Fitting a nanobody to a dehydrogenase

The surface this nanobody covered was a patchwork of strands, helices and loops, mostly near the N-terminal end of the target, 2,3-dihydroxy-2,3-dihydro-phenylpropionate dehydrogenase from Enterobacteriaceae. All structures and binding effects here were a prediction model's estimates, and nothing was measured.

The target sequence: MSDLHNESIFITGGGSGLGLALVERFIEEGAQVATLELSAAKVASLRQRFGEHILAVEGNVTCYADYQRAVDQILTRSGKLDCFIGNAGIWDHNASLVNTPAERLETGFHELFNVNVLGYLLGAKACAPALIASEGSMIFTLSMADISSSTLTGA

The starting nanobody: QVQLQESGGGLVQAGESLRLSCAASGGTSSIYNMGWFRQAPGKEREFVASINWSSGRSYAMDFVKGRFTISRDNSKNTLYLQMNSLKPEDTAVYYCAAVRKDPSNTWGGLWAYWGQGTQVTVSS

Co-folded model of the target and the binder:
Amino acid sequence: MSDLHNESIFITGGGSGLGLALVERFIEEGAQVATLELSAAKVASLRQRFGEHILAVEGNVTCYADYQRAVDQILTRSGKLDCFIGNAGIWDHNASLVNTPAERLETGFHELFNVNVLGYLLGAKACAPALIASEGSMIFTLSMADISSSTLTGA
Amino acid sequence: QVQLQESGGGLVQAGESLRLSCAASGGTSSIYNMGWFRQAPGKEREFVASINWSSGRSYAMDFVKGRFTISRDNSKNTLYLQMNSLKPEDTAVYYCAAVRKDPSNTWGGLWAYWGQGTQVTVSS
């Protein structure tokens, strides 16, 4: 039923985890999918797996110029952007209370939170003019429950 | 089926203005977006601006923002590009293009219809 054929979707961190699952599903539903992914190996894997259905751009979500380059490539190919999904971030899924030195707990939390918020803000800023023009949307994944659960349960 | 014809190009001096037109015919009900691209000699074609055909909302790239305005006239099935404060680096062939309502989900097939282009030359 769902049909995303006129949808140009830009998601960060599409090379693994939830991001990859979203990429797979959006392509299956007919969307034009682009992603900004830090790992060159993940970019190569995405291109090999999805071919011309993916626009995979190597770049860092904490680097505004990388967002600008990705958005420029999207607009050159489609002339619009309908949805930005801020998904990538620095999430330490393996961190636990037991394995994290006490002096790093507060610093580690602030580093992860601040970097991820910056990445979402830079993505939102780079995409906003195009999204306003298309009456598009922004979606931000929240992995705070995963981080909070790992931190709390690790105790 | 959809045919696109550009007009309004020409030779102008830096700082002057031009208005390009693109007349669309043949099955225009299948058009979702229209836009302008340009290609300077020896360079790759680059996107300039687009407009959603039904809503009229538009976007323009930063390198022309504030100088170029895209618009359309539904009664004439015509797309426009008003180009103000022209610079020598704006010299290019300008192409009108359209996205179908049911496009390919591959990135290479999105712009399905293209005009033949109109030359804009800006002398210093």
């Amino acid at each position: 039923m769902s049909d995303l054929h006129n949808e140009s979707i830009f998601i960060t961190g599409g090379g693994s985890g939830l991001g990859l699952a979203l990429v797979e599903r959006f392509i299956e539903e007919g969307a034009q999918v682009a992603t900004l992914e830090l790992s060159a190996a993940k970019v190569a894997s995405l291109r090999q797996r999805f071919g011309e259905h993916i626009l995979a751009v190597e770049g860092n979500v904490t680097c505004y110029a990388d967002y600008q380059r990705a958005v420029d490539q999207i607009l050159t190919r489609s002339g619009k952007l309908d949805c930005f999904i801020g998904n990538a971030g620095i999430w330490d899924h393996n961190a636990s209370l037991v394995n994290t030195p006490a002096e790093r707990l507060e610093t580690g939390f602030h580093e992860l939170f601040n970097v991820n918020v910056l990445g979402y803000l830079l993505g939102a800023k780079a995409c906003a003019p195009a999204l306003i023009a298309s009456e598009g949307s922004m979606i931000f994944t929240l992995s705070m429950a995963d981080i909070s659960s790992s931190t709390l349960t690790g105790a | 089926q959809v045919q696109l014809q550009e007009s309004g190009g020409g030779l102008v001096q830096a700082g002057e203005s031009l208005r390009l037109s693109c007349a669309a015919s043949g099955g225009t009900s299948s058009i979702y977006n229209m836009g302008w691209f340009r290609q300077a000699p020896g360079k790759e074609r680059e996107f300039v601006a687009s407009i959603n055909w039904s809503s009229g909302r538009s976007y323009a790239m930063d390198f022309v923002k504030g100088r170029f305005t895209i618009s359309r006239d539904n009664s004439k099935n015509t797309l426009y590009l008003q180009m103000n404060s022209l610079k020598p680096e704006d010299t290019a062939v300008y192409y009108c293009a359209a996205v179908r309502k049911d496009p390919s989900n591959t990135w290479g097939g999105l712009w399905a219809y293209w005009g033949q282009g109109t030359q804009v030359t800006v002398s210093s």

Residues are numbered sequentially along each chain, without an antibody numbering scheme. Each design was built from, and compared with, the best one so far, called the reference.

The R57->Q design came out as detrimental to predicted binding. In the binder's CDR2, R57 had formed a salt bridge with the target's E135. Glutamine is shorter and uncharged, which may be why the model could no longer place the nanobody reliably.

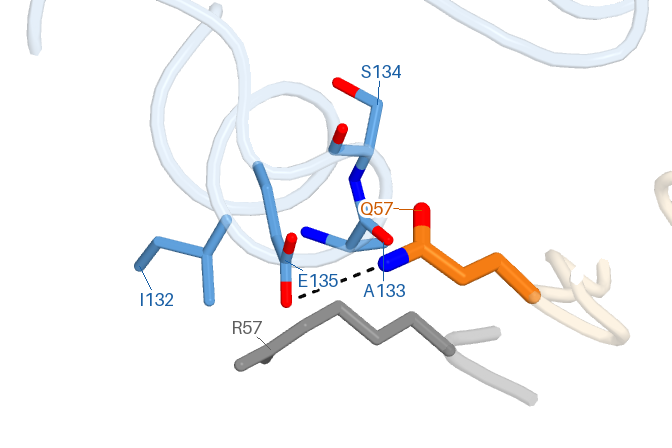
R57->Q near the target's A133 and E135, with the old side chain in gray, the new one in orange and target residues in blue. Each close-up shows one of several predicted models, with close polar atoms joined by dashes; the text goes by what most predictions agree on, which may be fewer bonds.

Following W107->F, the target was predicted to be bound less well than by the reference. This CDR3 tryptophan had nestled among the target's Q32, V33, A34, I54, L55, I74 and R77, donating a hydrogen bond to the V33 backbone. Phenylalanine is smaller and lacks that donor, and no dependable complex emerged.

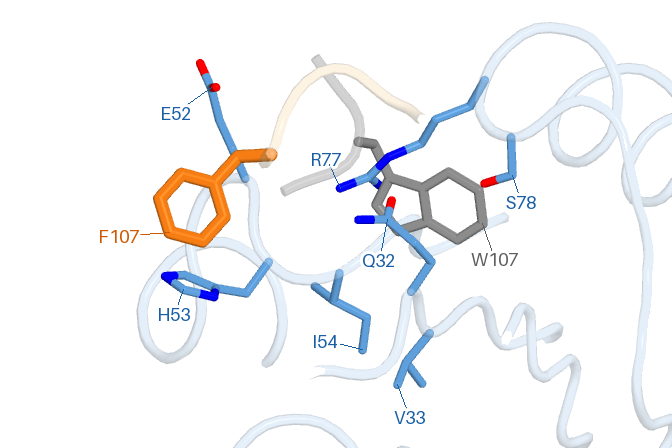
W107->F among the target's Q32, V33, I54 and R77.

Next came A112->D, and modelled binding was diminished by it. The binder's A112, in CDR3, had no lasting contact with the target, yet the pose became uncertain. The contacts did not explain why.

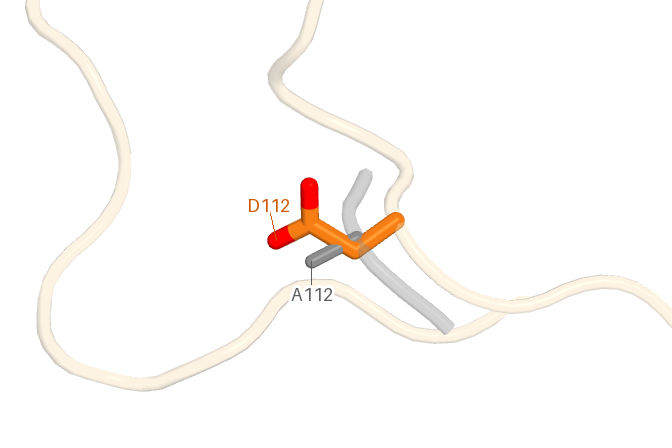
A112->D, with no target residue close enough to draw.

Y32->W, R57->H and N105->T, scored together, were strongly detrimental in the prediction. The binder's Y32, in CDR1, had rested against the target's N6 and K80, and R57 had paired with E135. In CDR3, N105 had hydrogen-bonded to the target's H53 and I27 backbone. With no trustworthy pose, the loss could not be pinned on any one change.

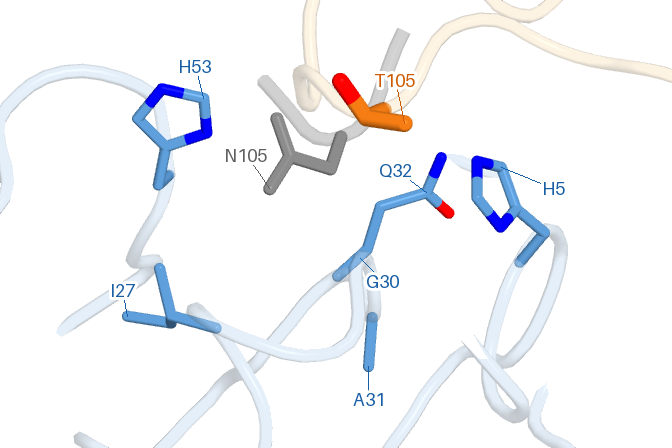
The N105->T change beside the target's I27, G30 and H53.

After D102->N, N105->R and T106->G, all in CDR3, the target was expected to be bound better, and this design became the reference. The binder's D102 had only grazed the target's H5, whereas N102 made a backbone hydrogen bond to N6. R105 gave up the asparagine's hydrogen bonds, and G106 only brushed the E52 and H53 that threonine had leaned on. Elsewhere, the binder's R100 gained a bond to N6, and W107 added contacts with H53 and S78. The loop seemed to have resettled, but this design alone could not apportion the credit.

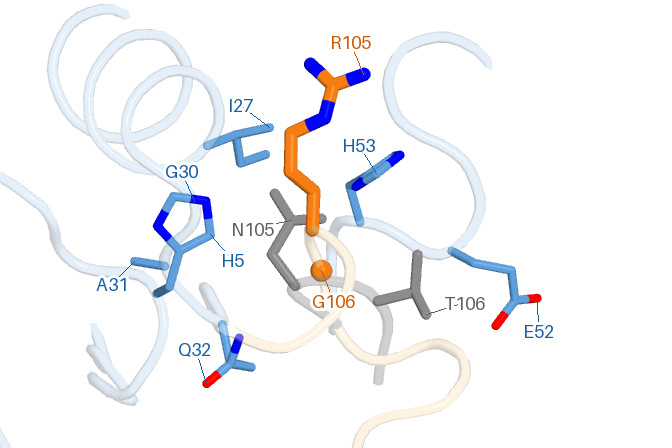
N105->R and T106->G near the target's G30, Q32, E52 and H53.

R57->L, Y59->F and N102->L were examined as a set, and predicted binding fell sharply. The binder's R57 had held the E135 salt bridge, its CDR2 neighbour Y59 had lain against the target's L75, A130 and A133, and N102 had bonded to N6. Each change removed a polar group, but the model found no convincing arrangement that might have shown which mattered.

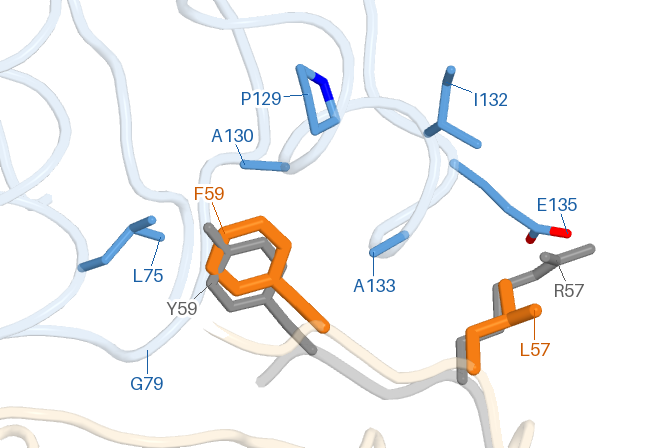
Y59->F and R57->L facing the target's L75, A130, A133 and E135.

The verdict on N102->D was a predicted loss. Restoring the binder's original aspartate cost this position its backbone bond to the target's N6 and left it without a regular partner, although K101 took over from R100 in bonding to N6. This isolated one of the three changes in the reference and showed that the asparagine contributed. A neutral residue may sit more comfortably than an acid near the target's D3.

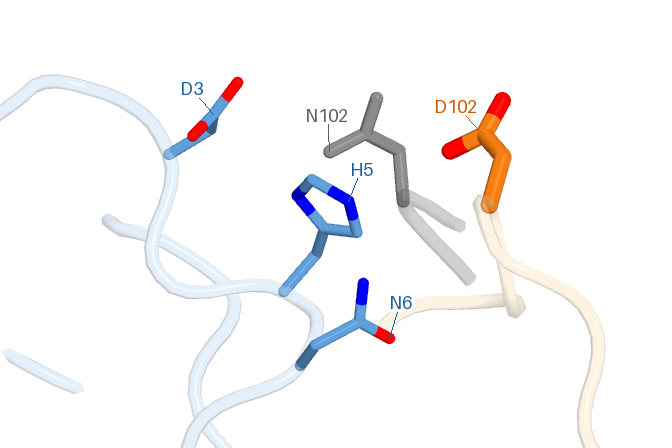
N102->D near the target's D3, H5 and N6.

With G108->D, the target was predicted to be bound about as well as by the reference, which stayed in place. The CDR3 glycine had scarcely reached the target's E52, and aspartate put a like charge close to it. Any repulsion was apparently mild, perhaps softened by water or the target's nearby R77.

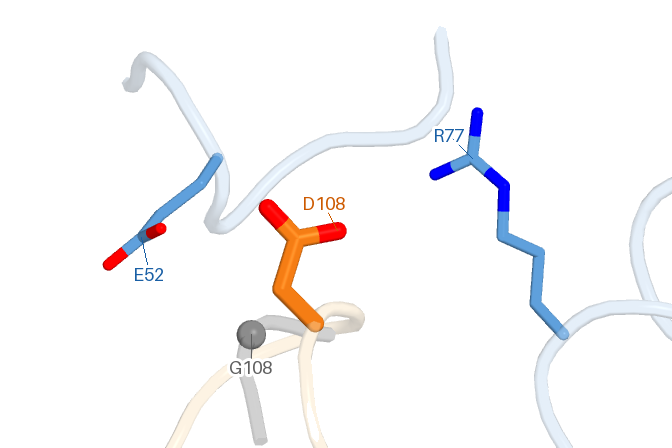
G108->D near the target's E52 and R77.

Then Y32->G was examined. Computed binding was greatly enhanced, making this the new reference. The binder's tyrosine had touched the target's N6 and K80, while glycine kept no persistent contact. However, P103 in CDR3 now lay against N6 and made a backbone bond to H5, and R105 bonded to the backbone of the target's E28. Some other contacts were lost, including the R100 bond to N6. Removing the ring may have given CDR3 room to settle, a reminder that a residue can touch the target without helping.

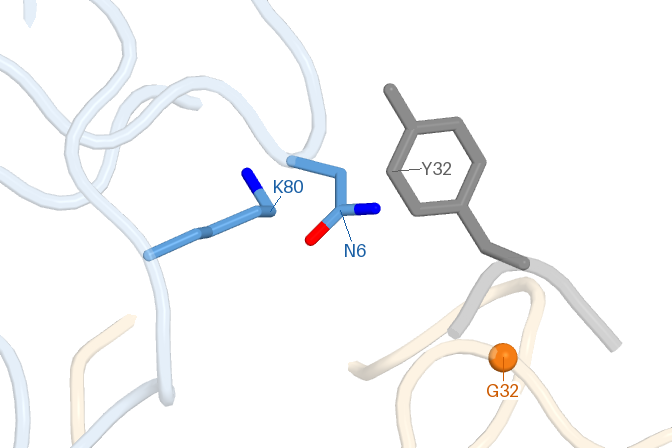
Y32->G beside the target's N6 and K80.

The R105->L design was judged detrimental to predicted binding. The binder's arginine had stretched across the target's G30 and hydrogen-bonded to S2 and the E28 backbone. Leucine, shorter and nonpolar, did none of this and only skimmed E52 and H53, so it probably lacked the reach or polarity for this patch.

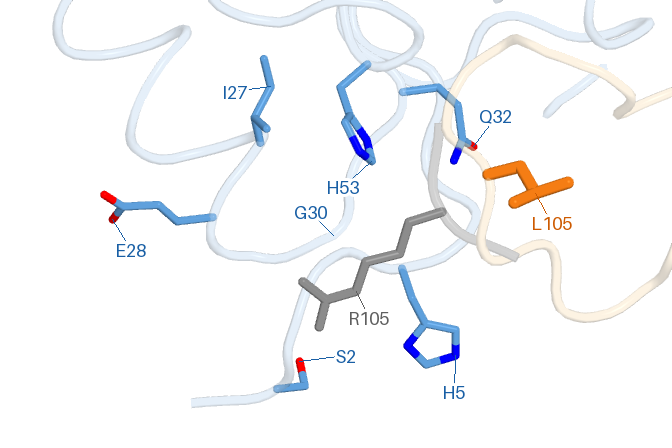
R105->L near the target's S2, E28, G30 and H53.

Following G106->K, the target was expected to be bound far less well. The binder's glycine had made a backbone hydrogen bond to the target's Q32, and with lysine the docking became unreliable. Threonine had been accommodated here at the start, so the trouble may have been lysine's length or charge, or a loop that had come to depend on glycine's flexibility.

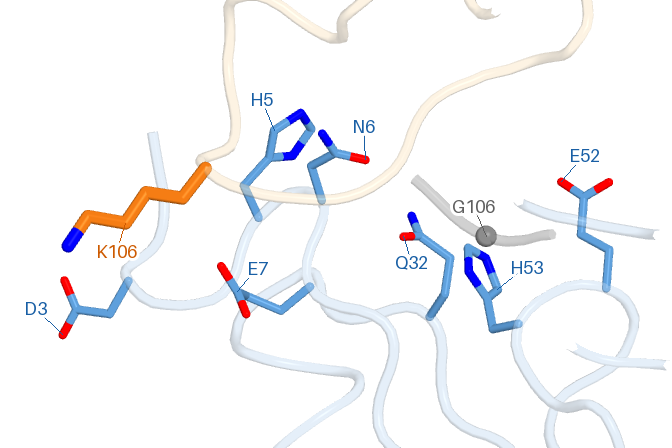
G106->K, laid onto the reference's pose, near the target's Q32, E52 and H53.

W107->F was examined again in the current reference, and modelled binding was greatly diminished. The binder's tryptophan had still occupied its pocket between the target's strands and the helix carrying I74 and R77, bonded to the V33 backbone. Phenylalanine again gave no credible pose, suggesting that an aromatic ring alone was not enough.

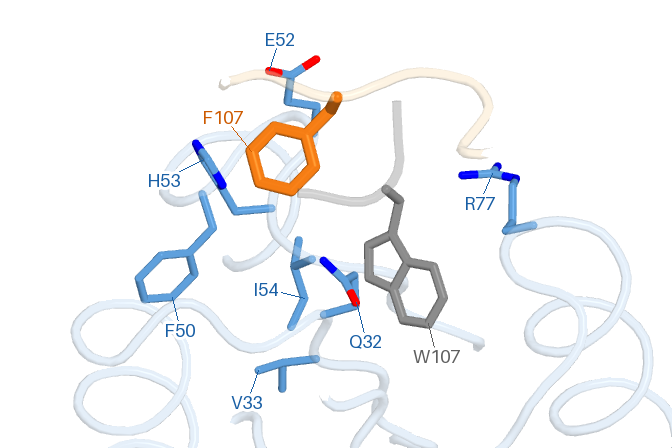
W107->F, laid onto the reference's pose, among the target's Q32, V33, I54 and R77.

Scoring L110->G gave a strongly detrimental prediction. This CDR3 leucine had covered the target's Q32 and S78, while glycine made only glancing contact with Q32 and R77. The binder's W107 lost its backbone bond with E52, and F47 and S50 lost their close fit against the target's G79. New bonds from the binder's G106 and W111 did not compensate. Leucine's bulk probably braced the surrounding interface.

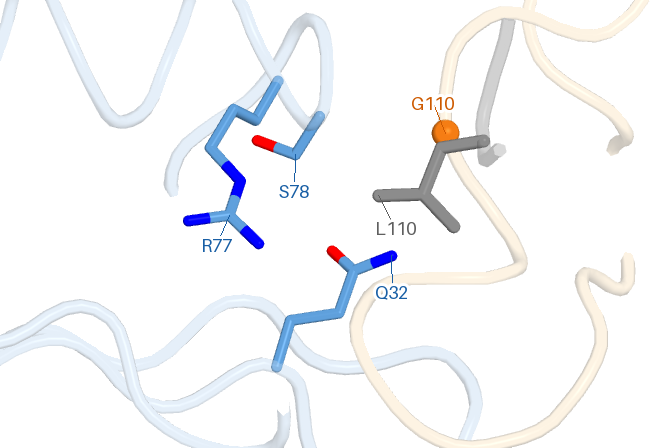
L110->G beside the target's Q32, R77 and S78.

After R105->I, G106->L and L110->Y, the target was predicted to be bound far worse than by the reference. These three CDR3 positions had supplied the bonds to the target's S2, E28 and Q32, along with the cover over S78. Crowding or lost hydrogen bonds could have been responsible, but the placement was too uncertain to separate the changes.

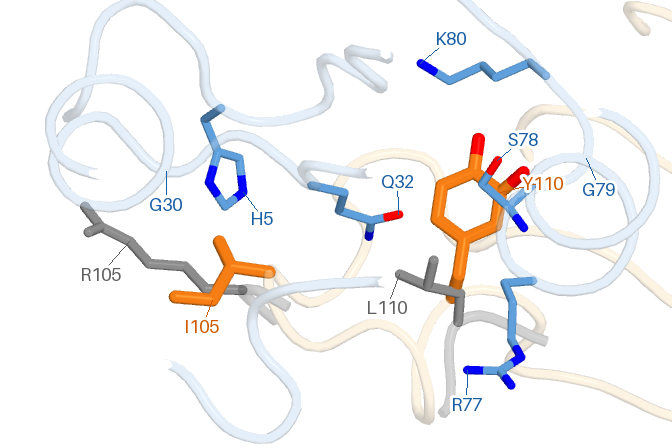
The R105->I and L110->Y changes near the target's G30, Q32 and S78.

Next, N33->R was examined. Predicted binding was enhanced, and the design became the reference. In CDR1, the asparagine had hardly reached the target's G79 and K80. Arginine lay along both and hydrogen-bonded to the G79 backbone, so its length and donor groups apparently outweighed any repulsion from the lysine. The binder's Y59 also regained contact with A133, while G106 lost its bond to Q32.

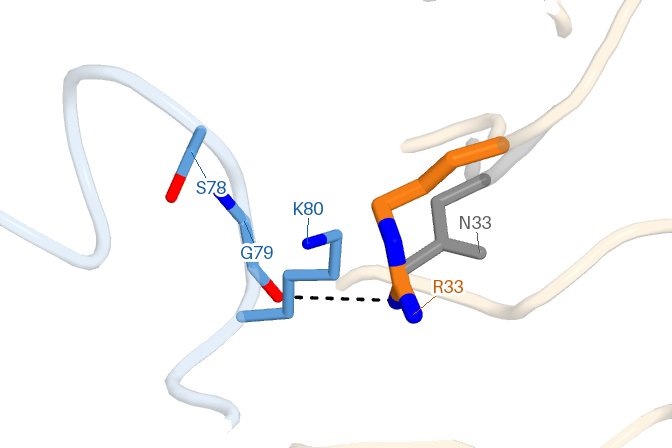
N33->R beside the target's S78, G79 and K80.

The W107->I design was rated highly detrimental to computed binding. Isoleucine is hydrophobic, but it is much smaller than the binder's tryptophan and has no side-chain donor for the target's V33 backbone. As with phenylalanine, the model settled on no firm pose. The pocket seemed to need the indole's size, its hydrogen bond, or both.

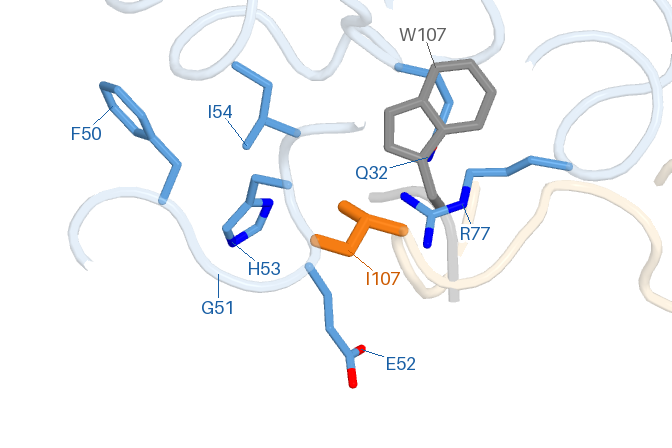
W107->I among the target's Q32, E52, I54 and R77.

Following R105->Y, the target was expected to be bound about equally well, and the reference was kept. The binder's tyrosine lost arginine's bonds to the target's S2 and E28, but stayed against G30 and added contact with H5. Since leucine had left G30 and fared worse, reaching this patch seemed to matter more than carrying a positive charge.

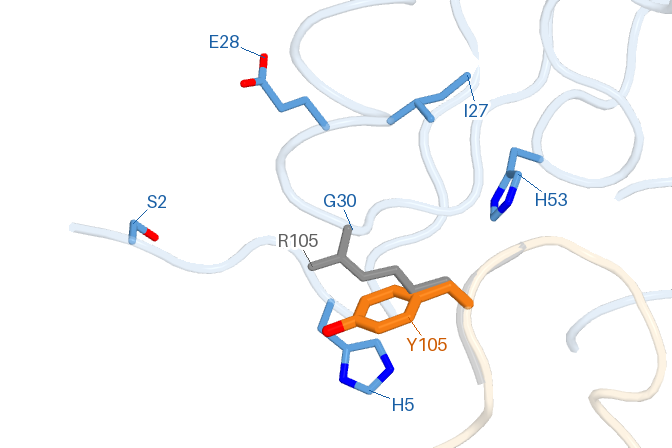
R105->Y near the target's S2, H5, E28 and G30.

The best design overall carried Y32->G, N33->R, D102->N, N105->R and T106->G. It was predicted to bind far better than the starting nanobody, with a confidently modelled interface.

Its sequence: QVQLQESGGGLVQAGESLRLSCAASGGTSSIGRMGWFRQAPGKEREFVASINWSSGRSYAMDFVKGRFTISRDNSKNTLYLQMNSLKPEDTAVYYCAAVRKNPSRGWGGLWAYWGQGTQVTVSS

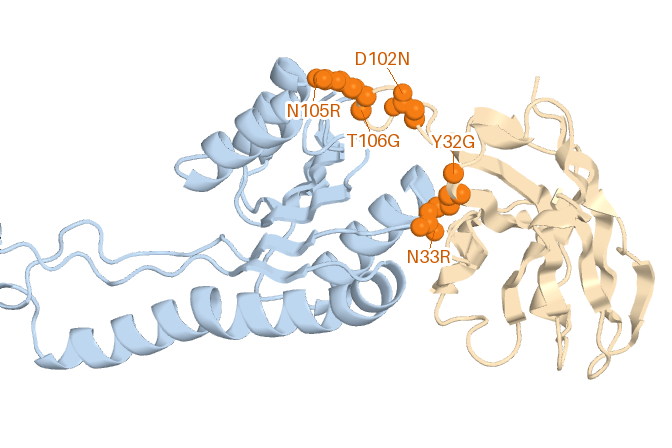
The whole final complex, with the target in pale blue, the binder in pale orange and the side chains that differ from the start as orange spheres.

For this target, the predictions favored a binder anchored by tryptophan at 107, filling the pocket around the target's V33, I54 and I74, with leucine at 110 covering Q32 and S78. They favored arginine at binder position 57 to pair with E135, and another at 33 to reach the G79 backbone. The binder's F47, S50, Y59 and W111 completed the modelled interface around the target's L75 to G79, with Y59 extending to A133, though none was changed alone.

Elsewhere in the binder, the predictions preferred glycine over tyrosine at 32, asparagine over aspartate at 102, and a long, polar-tipped residue at 105, either arginine or tyrosine. They argued against shrinking 107 or 110, and against glutamine at 57, leucine at 105, lysine at 106 and aspartate at 112.